# Editing a minibinder against a bacterial DUF2007 protein

The target was a bacterial DUF2007 domain-containing protein.

Target sequence: MIEVFSTYSPGDIAVIKSVLDGEGLPYFFSGENISLMIAAGAYARLLVPDDQAGRVRDILQEMGFLKK

Starting binder sequence: SRKEVARMLIMLKDFSKAVQAILAGGPDRDTLEKLRKTSKRVIRRASEVLKKYNDKEIKKYIKLLKKLLAEIEERLAN

Predicted structure:
């Protein structure tokens, strides 16, 4: 799996999870513990299988989470 | 398939809940732009499933999301 996105925002995590679940795409958010993110300012990292990374990046770009 | 309808309903429920929670928190313009773009995508995807299966709950969520999108766009116009 490779990292395609990272965020401090629980709102970003919730939005992205809902969309990727709806597309039936495999993903994993590493470090998404909300208490840790608030207390430590830690990033949550979005990991996806290598063969799905292009499609996930395209979706994230369309949603405005990734820039060109 | 019916799995496609069930998956879409889960997405619509989770997404609409996330949008409402974010809007209640006073989001900045970057967040509003992300919500606008994502809402448009979700409405489009749900509309495609609605054409295939004509599910009444999907129709209700599309109506809700269009209302939320209008609120997002109103805040962005400000």
């Amino acid at each position: 799996m490779i990292e395609v996105f990272s965020t401090y925002s629980p709102g970003d995590i919730a939005v992205i999870k809902s969309v990727l679940d709806g597309e039936g795409l495999p993903y994993f958010f590493s470090g998404e513990n909300i208490s840790l993110m608030i207390a430590a300012g830690a990033y949550a990292r979005l990991l996806v299988p290598d063969d799905q990374a292009g499609r996930v990046r395209d979706i994230l770009q369309e949603m405005g989470f990734l820039k060109k | 398939s019916r799995k496609e309808v069930a998956r879409m309903l889960i997405m619509l429920k989770d997404f609409s809940k996330a949008v409402q929670a974010i809007l209640a928190g006073g989001p900045d313009r970057d967040t509003l732009e992300k919500l606008r773009k994502t809402s448009k995508r979700v409405i489009r995807r749900a509309s495609e499933v609605l054409k295939k299966y004509n599910d009444k709950e999907i129709k209700k969520y599309i109506k809700l999301l269009k209302k939320l999108l209008a609120e997002i766009e109103e805040r962005l116009a400000n």

All structures and changes in binding described here were computed, and none was checked by measurement.

## Near the start of the binder's first helix

The first step put phenylalanine in place of the binder's Arg7. Relative to the starting design, predicted affinity fell sharply. The arginine had rested against target Asp21 and Gly22, whereas the variant could not be placed reliably on the target. A rigid, nonpolar ring may have suited this acidic spot less than a flexible, positive chain. The starting design remained the current lead.

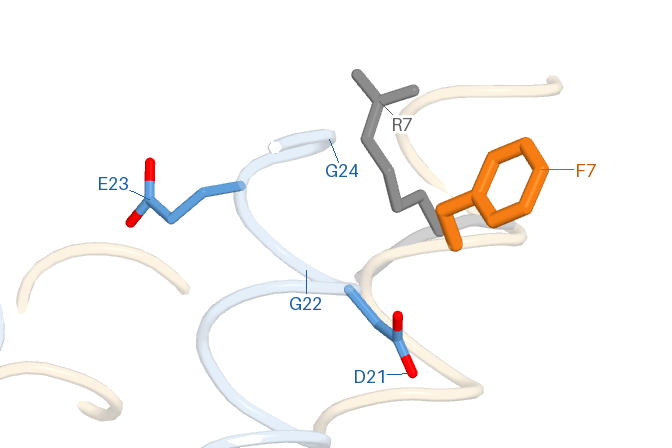
Phenylalanine in place of Arg7, overlaid on the earlier design's pose near target Asp21 and Gly22, with the old side chain gray, the new one orange and target residues blue. In every panel, a dashed line is a polar contact in that particular model; the text follows the consensus of the predictions, so the two can differ.

Next came isoleucine in place of the binder's Met8, and modelled binding improved greatly. Methionine had made no consistent contact with the target, while isoleucine just grazed target Gly22. So light a touch hardly explained the gain, though a compact, branched side chain may have settled more neatly at the interface's edge. This variant became the current lead.

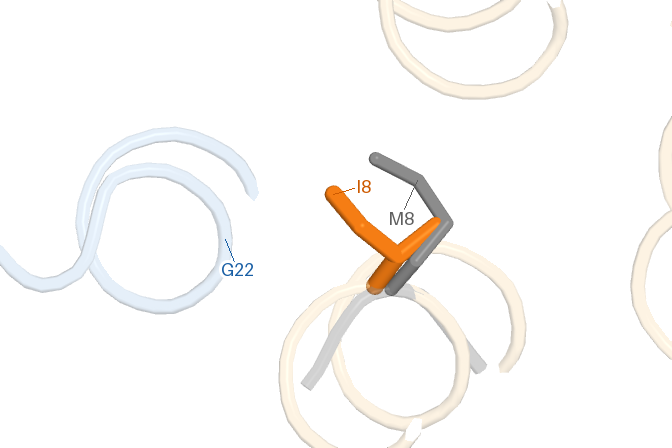
Isoleucine in place of Met8, beside target Gly22.

Following a repeat of phenylalanine in place of Arg7, now alongside Ile8, the complex showed severely impaired binding in the prediction. Arginine's contacts with target Asp21 and Gly22 again gave way to an uncertain binding arrangement. The neighboring isoleucine had not made the ring acceptable, and Arg7 stayed.

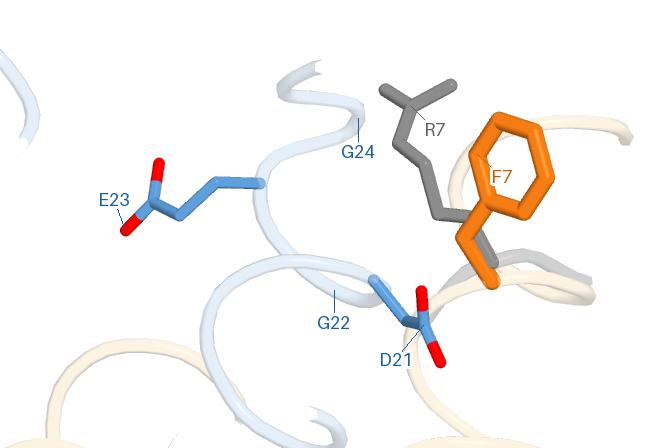
Phenylalanine in place of Arg7, near target Asp21, Gly22, Glu23 and Gly24.

## Along the second helix

Carrying phenylalanine in place of Leu35, the binder was predicted to be much weaker than the current lead. Leucine had only brushed target Val15, and with phenylalanine no dependable complex emerged. Both side chains are hydrophobic, so shape or bulk was the likelier problem. The edit was dropped.

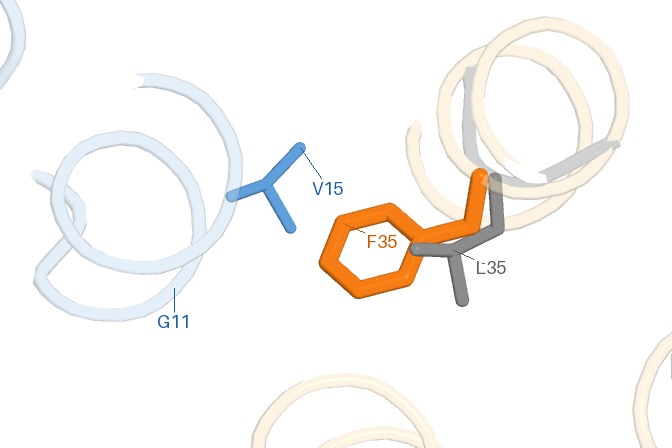
Phenylalanine in place of Leu35, near target Gly11 and Val15.

When lysine was put in place of the binder's Arg45, computed binding stayed about where it was. Lysine preserved the salt bridge to target Glu23, suggesting that a positive charge on a long chain was enough here. With no clear gain, the current lead kept its arginine.

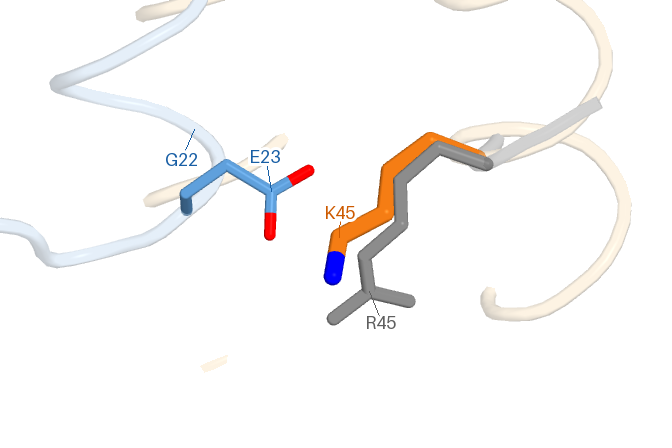
Lysine in place of Arg45, near target Gly22 and Glu23.

Consider glutamate in place of the binder's Thr38, which lowered predicted affinity steeply. Threonine had nestled against target Val15 and Met63, but the variant's position on the target was uncertain. Glutamate probably brought too much length to this hydrophobic patch, along with a charge that is costly to bury. It was not retained.

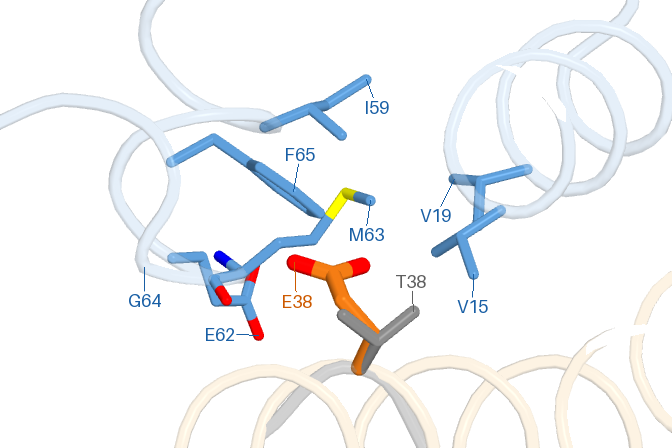
Glutamate in place of Thr38, overlaid on the earlier pose near target Val15, Val19 and Met63.

## Across the two-helix face

The next edit was tryptophan in place of the binder's Phe15, and modelled binding worsened greatly. Phenylalanine had lain against target Val15, while the tryptophan variant found no reliable placement. The larger double ring may have outgrown a space fitted to a single ring, so Phe15 stayed.

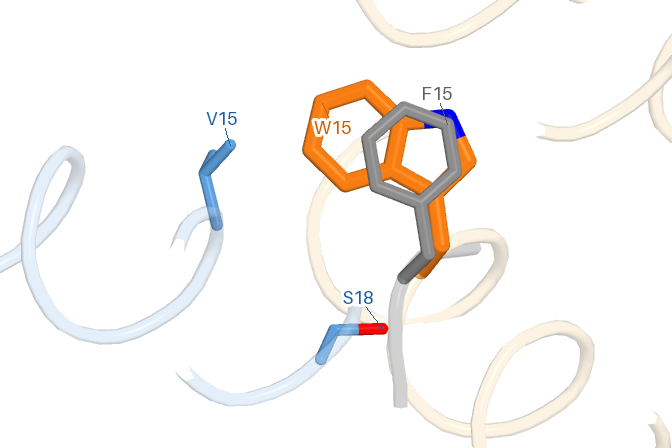
Tryptophan in place of Phe15, near target Val15 and Ser18.

Following the introduction of tyrosine in place of the binder's Ile8, predicted binding was badly impaired. Tyrosine pressed more fully on target Gly22 than isoleucine had. Elsewhere, binder Phe15 gained contact with target Ser18, while binder Met11 lost target Val19. The bulky ring may have shifted the helix, buying contact at the edge at the expense of a hydrophobic pairing. Ile8 was kept.

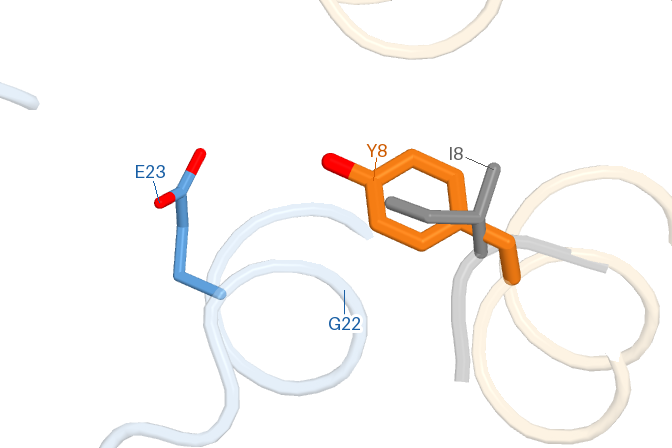
Tyrosine in place of Ile8, near target Gly22 and Glu23.

Carrying lysine in place of Leu35, the binder was expected to be far weaker than the current lead. Leucine's faint contact with target Val15 gave way to a complex that could not be modelled with confidence. Leucine might have been supporting the binder's own helix packing, a role for which a charged chain is poorly suited. The edit was set aside.

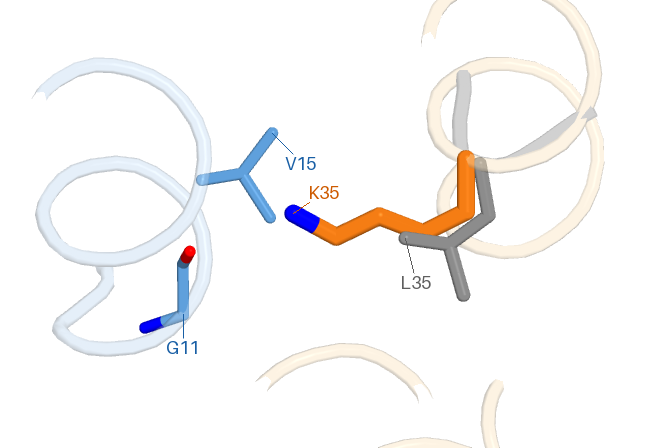
Lysine in place of Leu35, overlaid on the earlier pose near target Gly11 and Val15.

When histidine went in place of the binder's Asp14, predicted binding hardly moved. Aspartate had sat close to target Asp21, a pairing of like charges, and histidine instead skimmed target Ser18. Removing the apparent repulsion brought no clear benefit, perhaps because water already screened it. The current lead was unchanged.

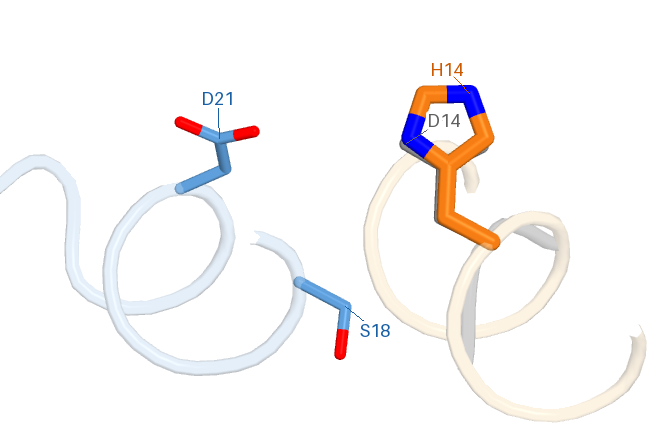
Histidine in place of Asp14, near target Ser18 and Asp21.

Consider tryptophan in place of the binder's Lys34: computed affinity dropped far below that of the current lead. Lysine had lain along target Gly64 and Phe65, in a loop, whereas the variant had no trustworthy docking position. A slender, flexible chain may have followed that loop in a way a broad ring could not. Lys34 remained.

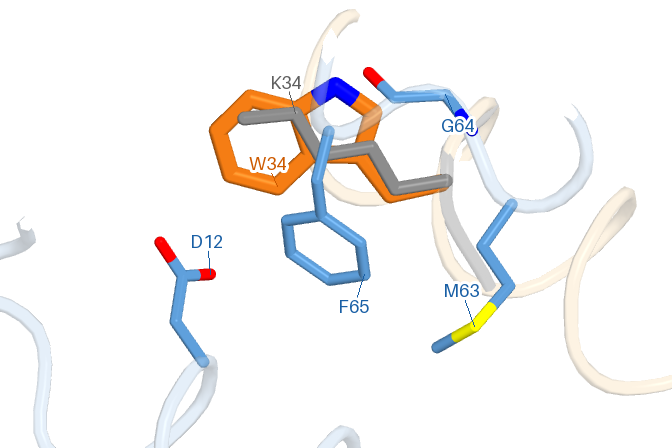
Tryptophan in place of Lys34, overlaid on the earlier pose near target Asp12, Gly64 and Phe65.

With histidine in place of the binder's Arg7, modelled binding worsened sharply. Arginine's firm contact with target Asp21 and Gly22 became a glancing one with those residues and Gly24. Like phenylalanine, histidine is a ring with less reach than arginine, and its polarity apparently did not compensate. The edit was discarded.

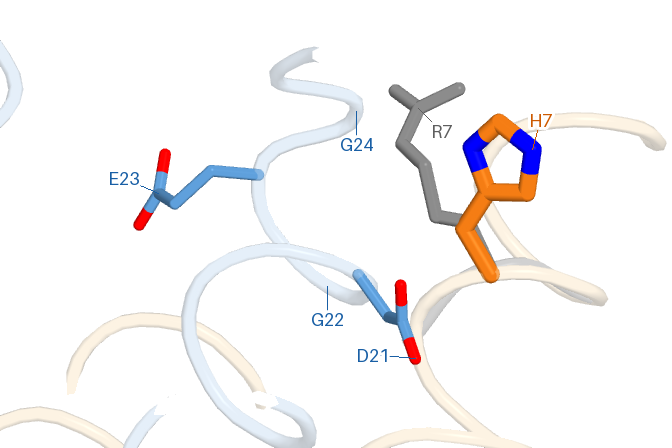
Histidine in place of Arg7, near target Asp21, Gly22 and Gly24.

## The second helix opposite target Val15 and Met63

Following the edit to valine in place of the binder's Leu35, predicted binding was impaired, though less than with phenylalanine or lysine. The shorter chain lost leucine's light touch on target Val15, while binder Arg41 gained contact with target Met63. Together, these variants suggested that position 35 needed a nonpolar side chain of leucine's size and shape, so leucine stayed.

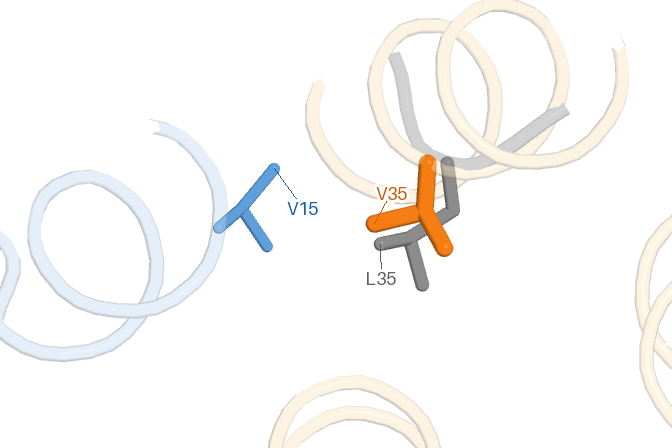
Valine in place of Leu35, near target Val15.

Carrying leucine in place of Thr38, the binder was predicted to be much weaker than the current lead. Threonine's fit against target Val15 and Met63 gave way to an unresolved placement. Since greasy leucine fared as poorly as charged glutamate, limited room seemed the common explanation. The edit was not adopted.

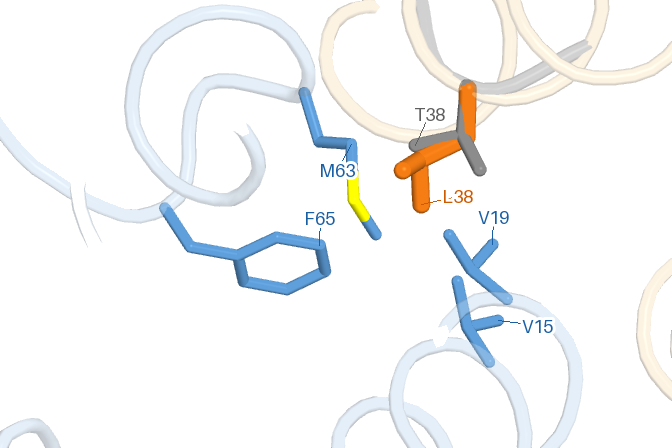
Leucine in place of Thr38, overlaid on the earlier pose near target Val15, Val19 and Met63.

When histidine was put in place of the binder's Arg41, computed binding went down. Arginine had formed salt bridges with target Glu23 and Glu62 while leaning on Ile59 and Glu62. Histidine offered only hydrogen bonds to those glutamates, and binder Met11 lost contact with target Ser18. A short, mostly neutral ring probably could not replace arginine's combination of charge and reach. Arg41 was retained.

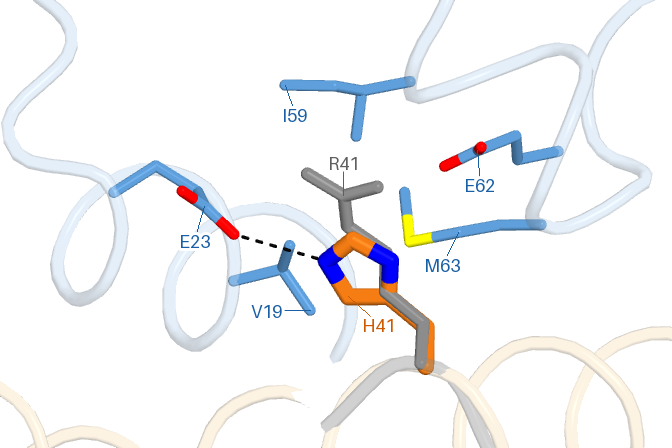
Histidine in place of Arg41, near target Glu23, Ile59 and Glu62.

Consider serine in place of the binder's Thr38, which raised predicted affinity. Serine kept the contact with target Met63 but gave up Val15. Meanwhile, binder Phe15 gained contact with target Val19, and binder Arg41 with target Met63. Removing a methyl group may have let the surfaces settle closer, consistent with the losses from larger side chains here. This variant, carrying Ile8 and Ser38, became the current lead.

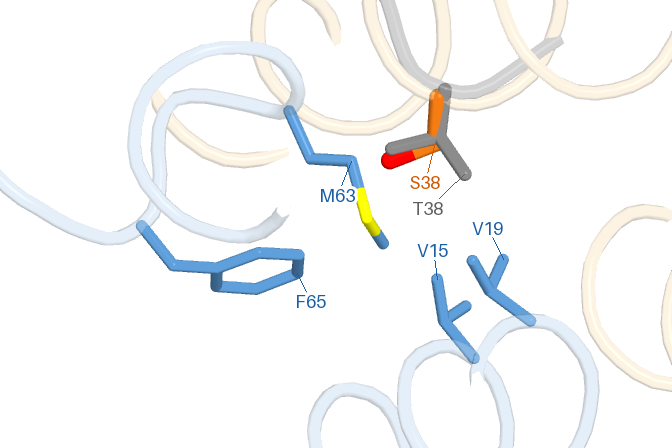
Serine in place of Thr38, near target Val15, Val19 and Met63.

## Back along the first helix

The next step placed aspartate in place of the binder's Arg7, and modelled binding worsened. In this lead, arginine rested on target Gly22, which aspartate only just reached. A negative charge near target Asp21 may also have hurt. Yet the rings had caused larger losses in earlier leads, so shape probably mattered as well as charge. Arg7 stayed.

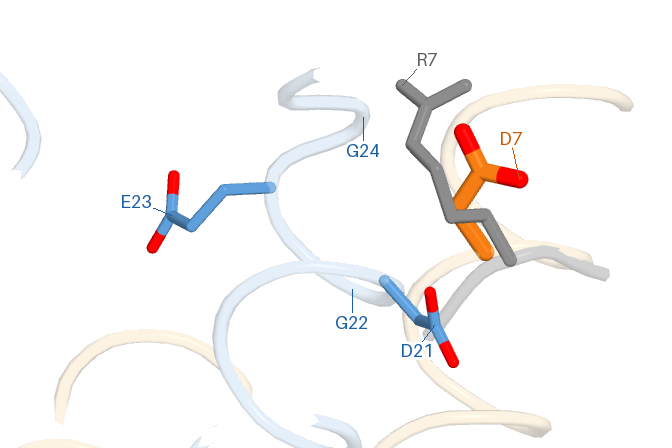
Aspartate in place of Arg7, near target Asp21, Gly22 and Glu23.

Following the edit to leucine in place of the binder's Phe15, the complex showed greatly impaired binding in the prediction. Leucine kept target Val15 but lost Val19, and binder Met11 lost target Ser18. A new backbone hydrogen bond from position 15 to target Ser18 did not compensate, nor did a salt bridge from binder Lys34 to target Asp12. With tryptophan apparently too large and leucine too small, phenylalanine seemed the best fit and was kept.

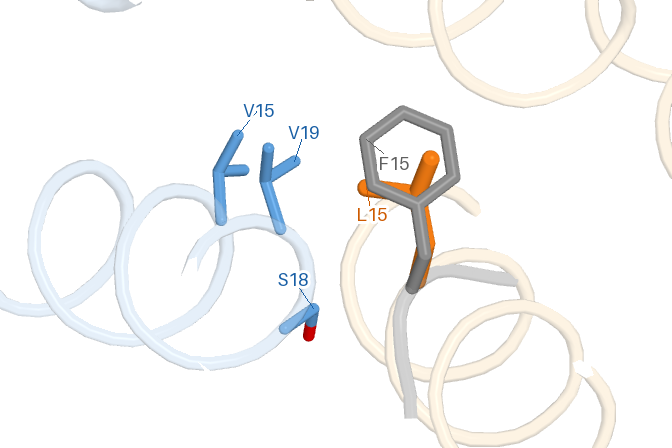
Leucine in place of Phe15, near target Val15, Ser18 and Val19.

Carrying asparagine in place of Asp14, the binder was predicted to be little different from the current lead. The like-charge pairing with target Asp21 gave way to a slight touch on target Ser18. As with histidine, removing the negative charge made no clear difference, and Asp14 remained.

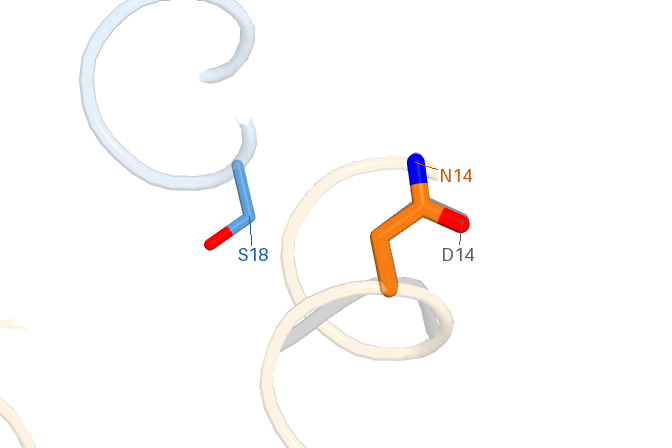
Asparagine in place of Asp14, near target Ser18.

## The whole interface

The best design carried isoleucine in place of Met8 and serine in place of Thr38. It was predicted to bind far better than the starting design, with a confidently modelled interface.

Final binder sequence: SRKEVARILIMLKDFSKAVQAILAGGPDRDTLEKLRKSSKRVIRRASEVLKKYNDKEIKKYIKLLKKLLAEIEERLAN

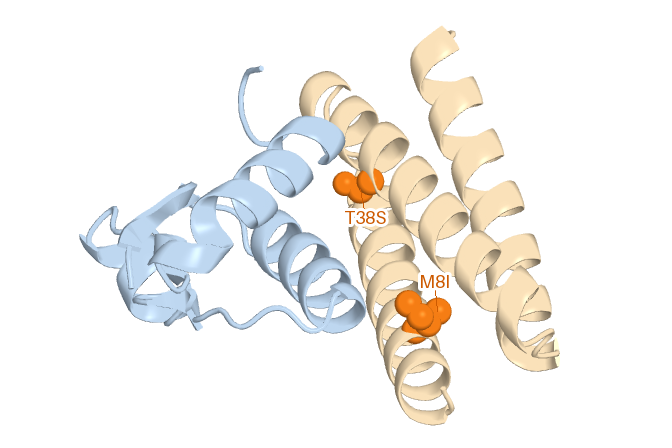
The final complex, with the target pale blue, the binder pale orange and the side chains that differ from the start as orange spheres.

The predictions favored closely fitted hydrophobic side chains against the target helix bearing Val15, Ser18 and Val19. Binder Phe15 and Met11 covered this surface, with phenylalanine preferred to both a larger and a smaller replacement. Binder Ala18 and Ile22 extended the contact to target Ala14 and Gly11, although they, like Met11, were never varied. The models also favored isoleucine at binder position 8, leucine at 35 and a very small side chain at 38, opposite target Met63.

Around that center, the predictions favored long, positive side chains. Binder Arg41 bridged target Glu23 and Glu62, the untested Arg44 paired with Glu62, and either arginine or lysine served at position 45 opposite Glu23. Binder Arg7 beside target Gly22 and Lys34 along the Gly64–Phe65 loop were preferred to every replacement tried, while position 14 tolerated aspartate, asparagine or histidine.

The edits to avoid, by these predictions, were rings at binder positions 7, 8, 34, 35 and 41, extra bulk at 38, a change of size at 15 or 35, positive charge at 35 and negative charge at 7.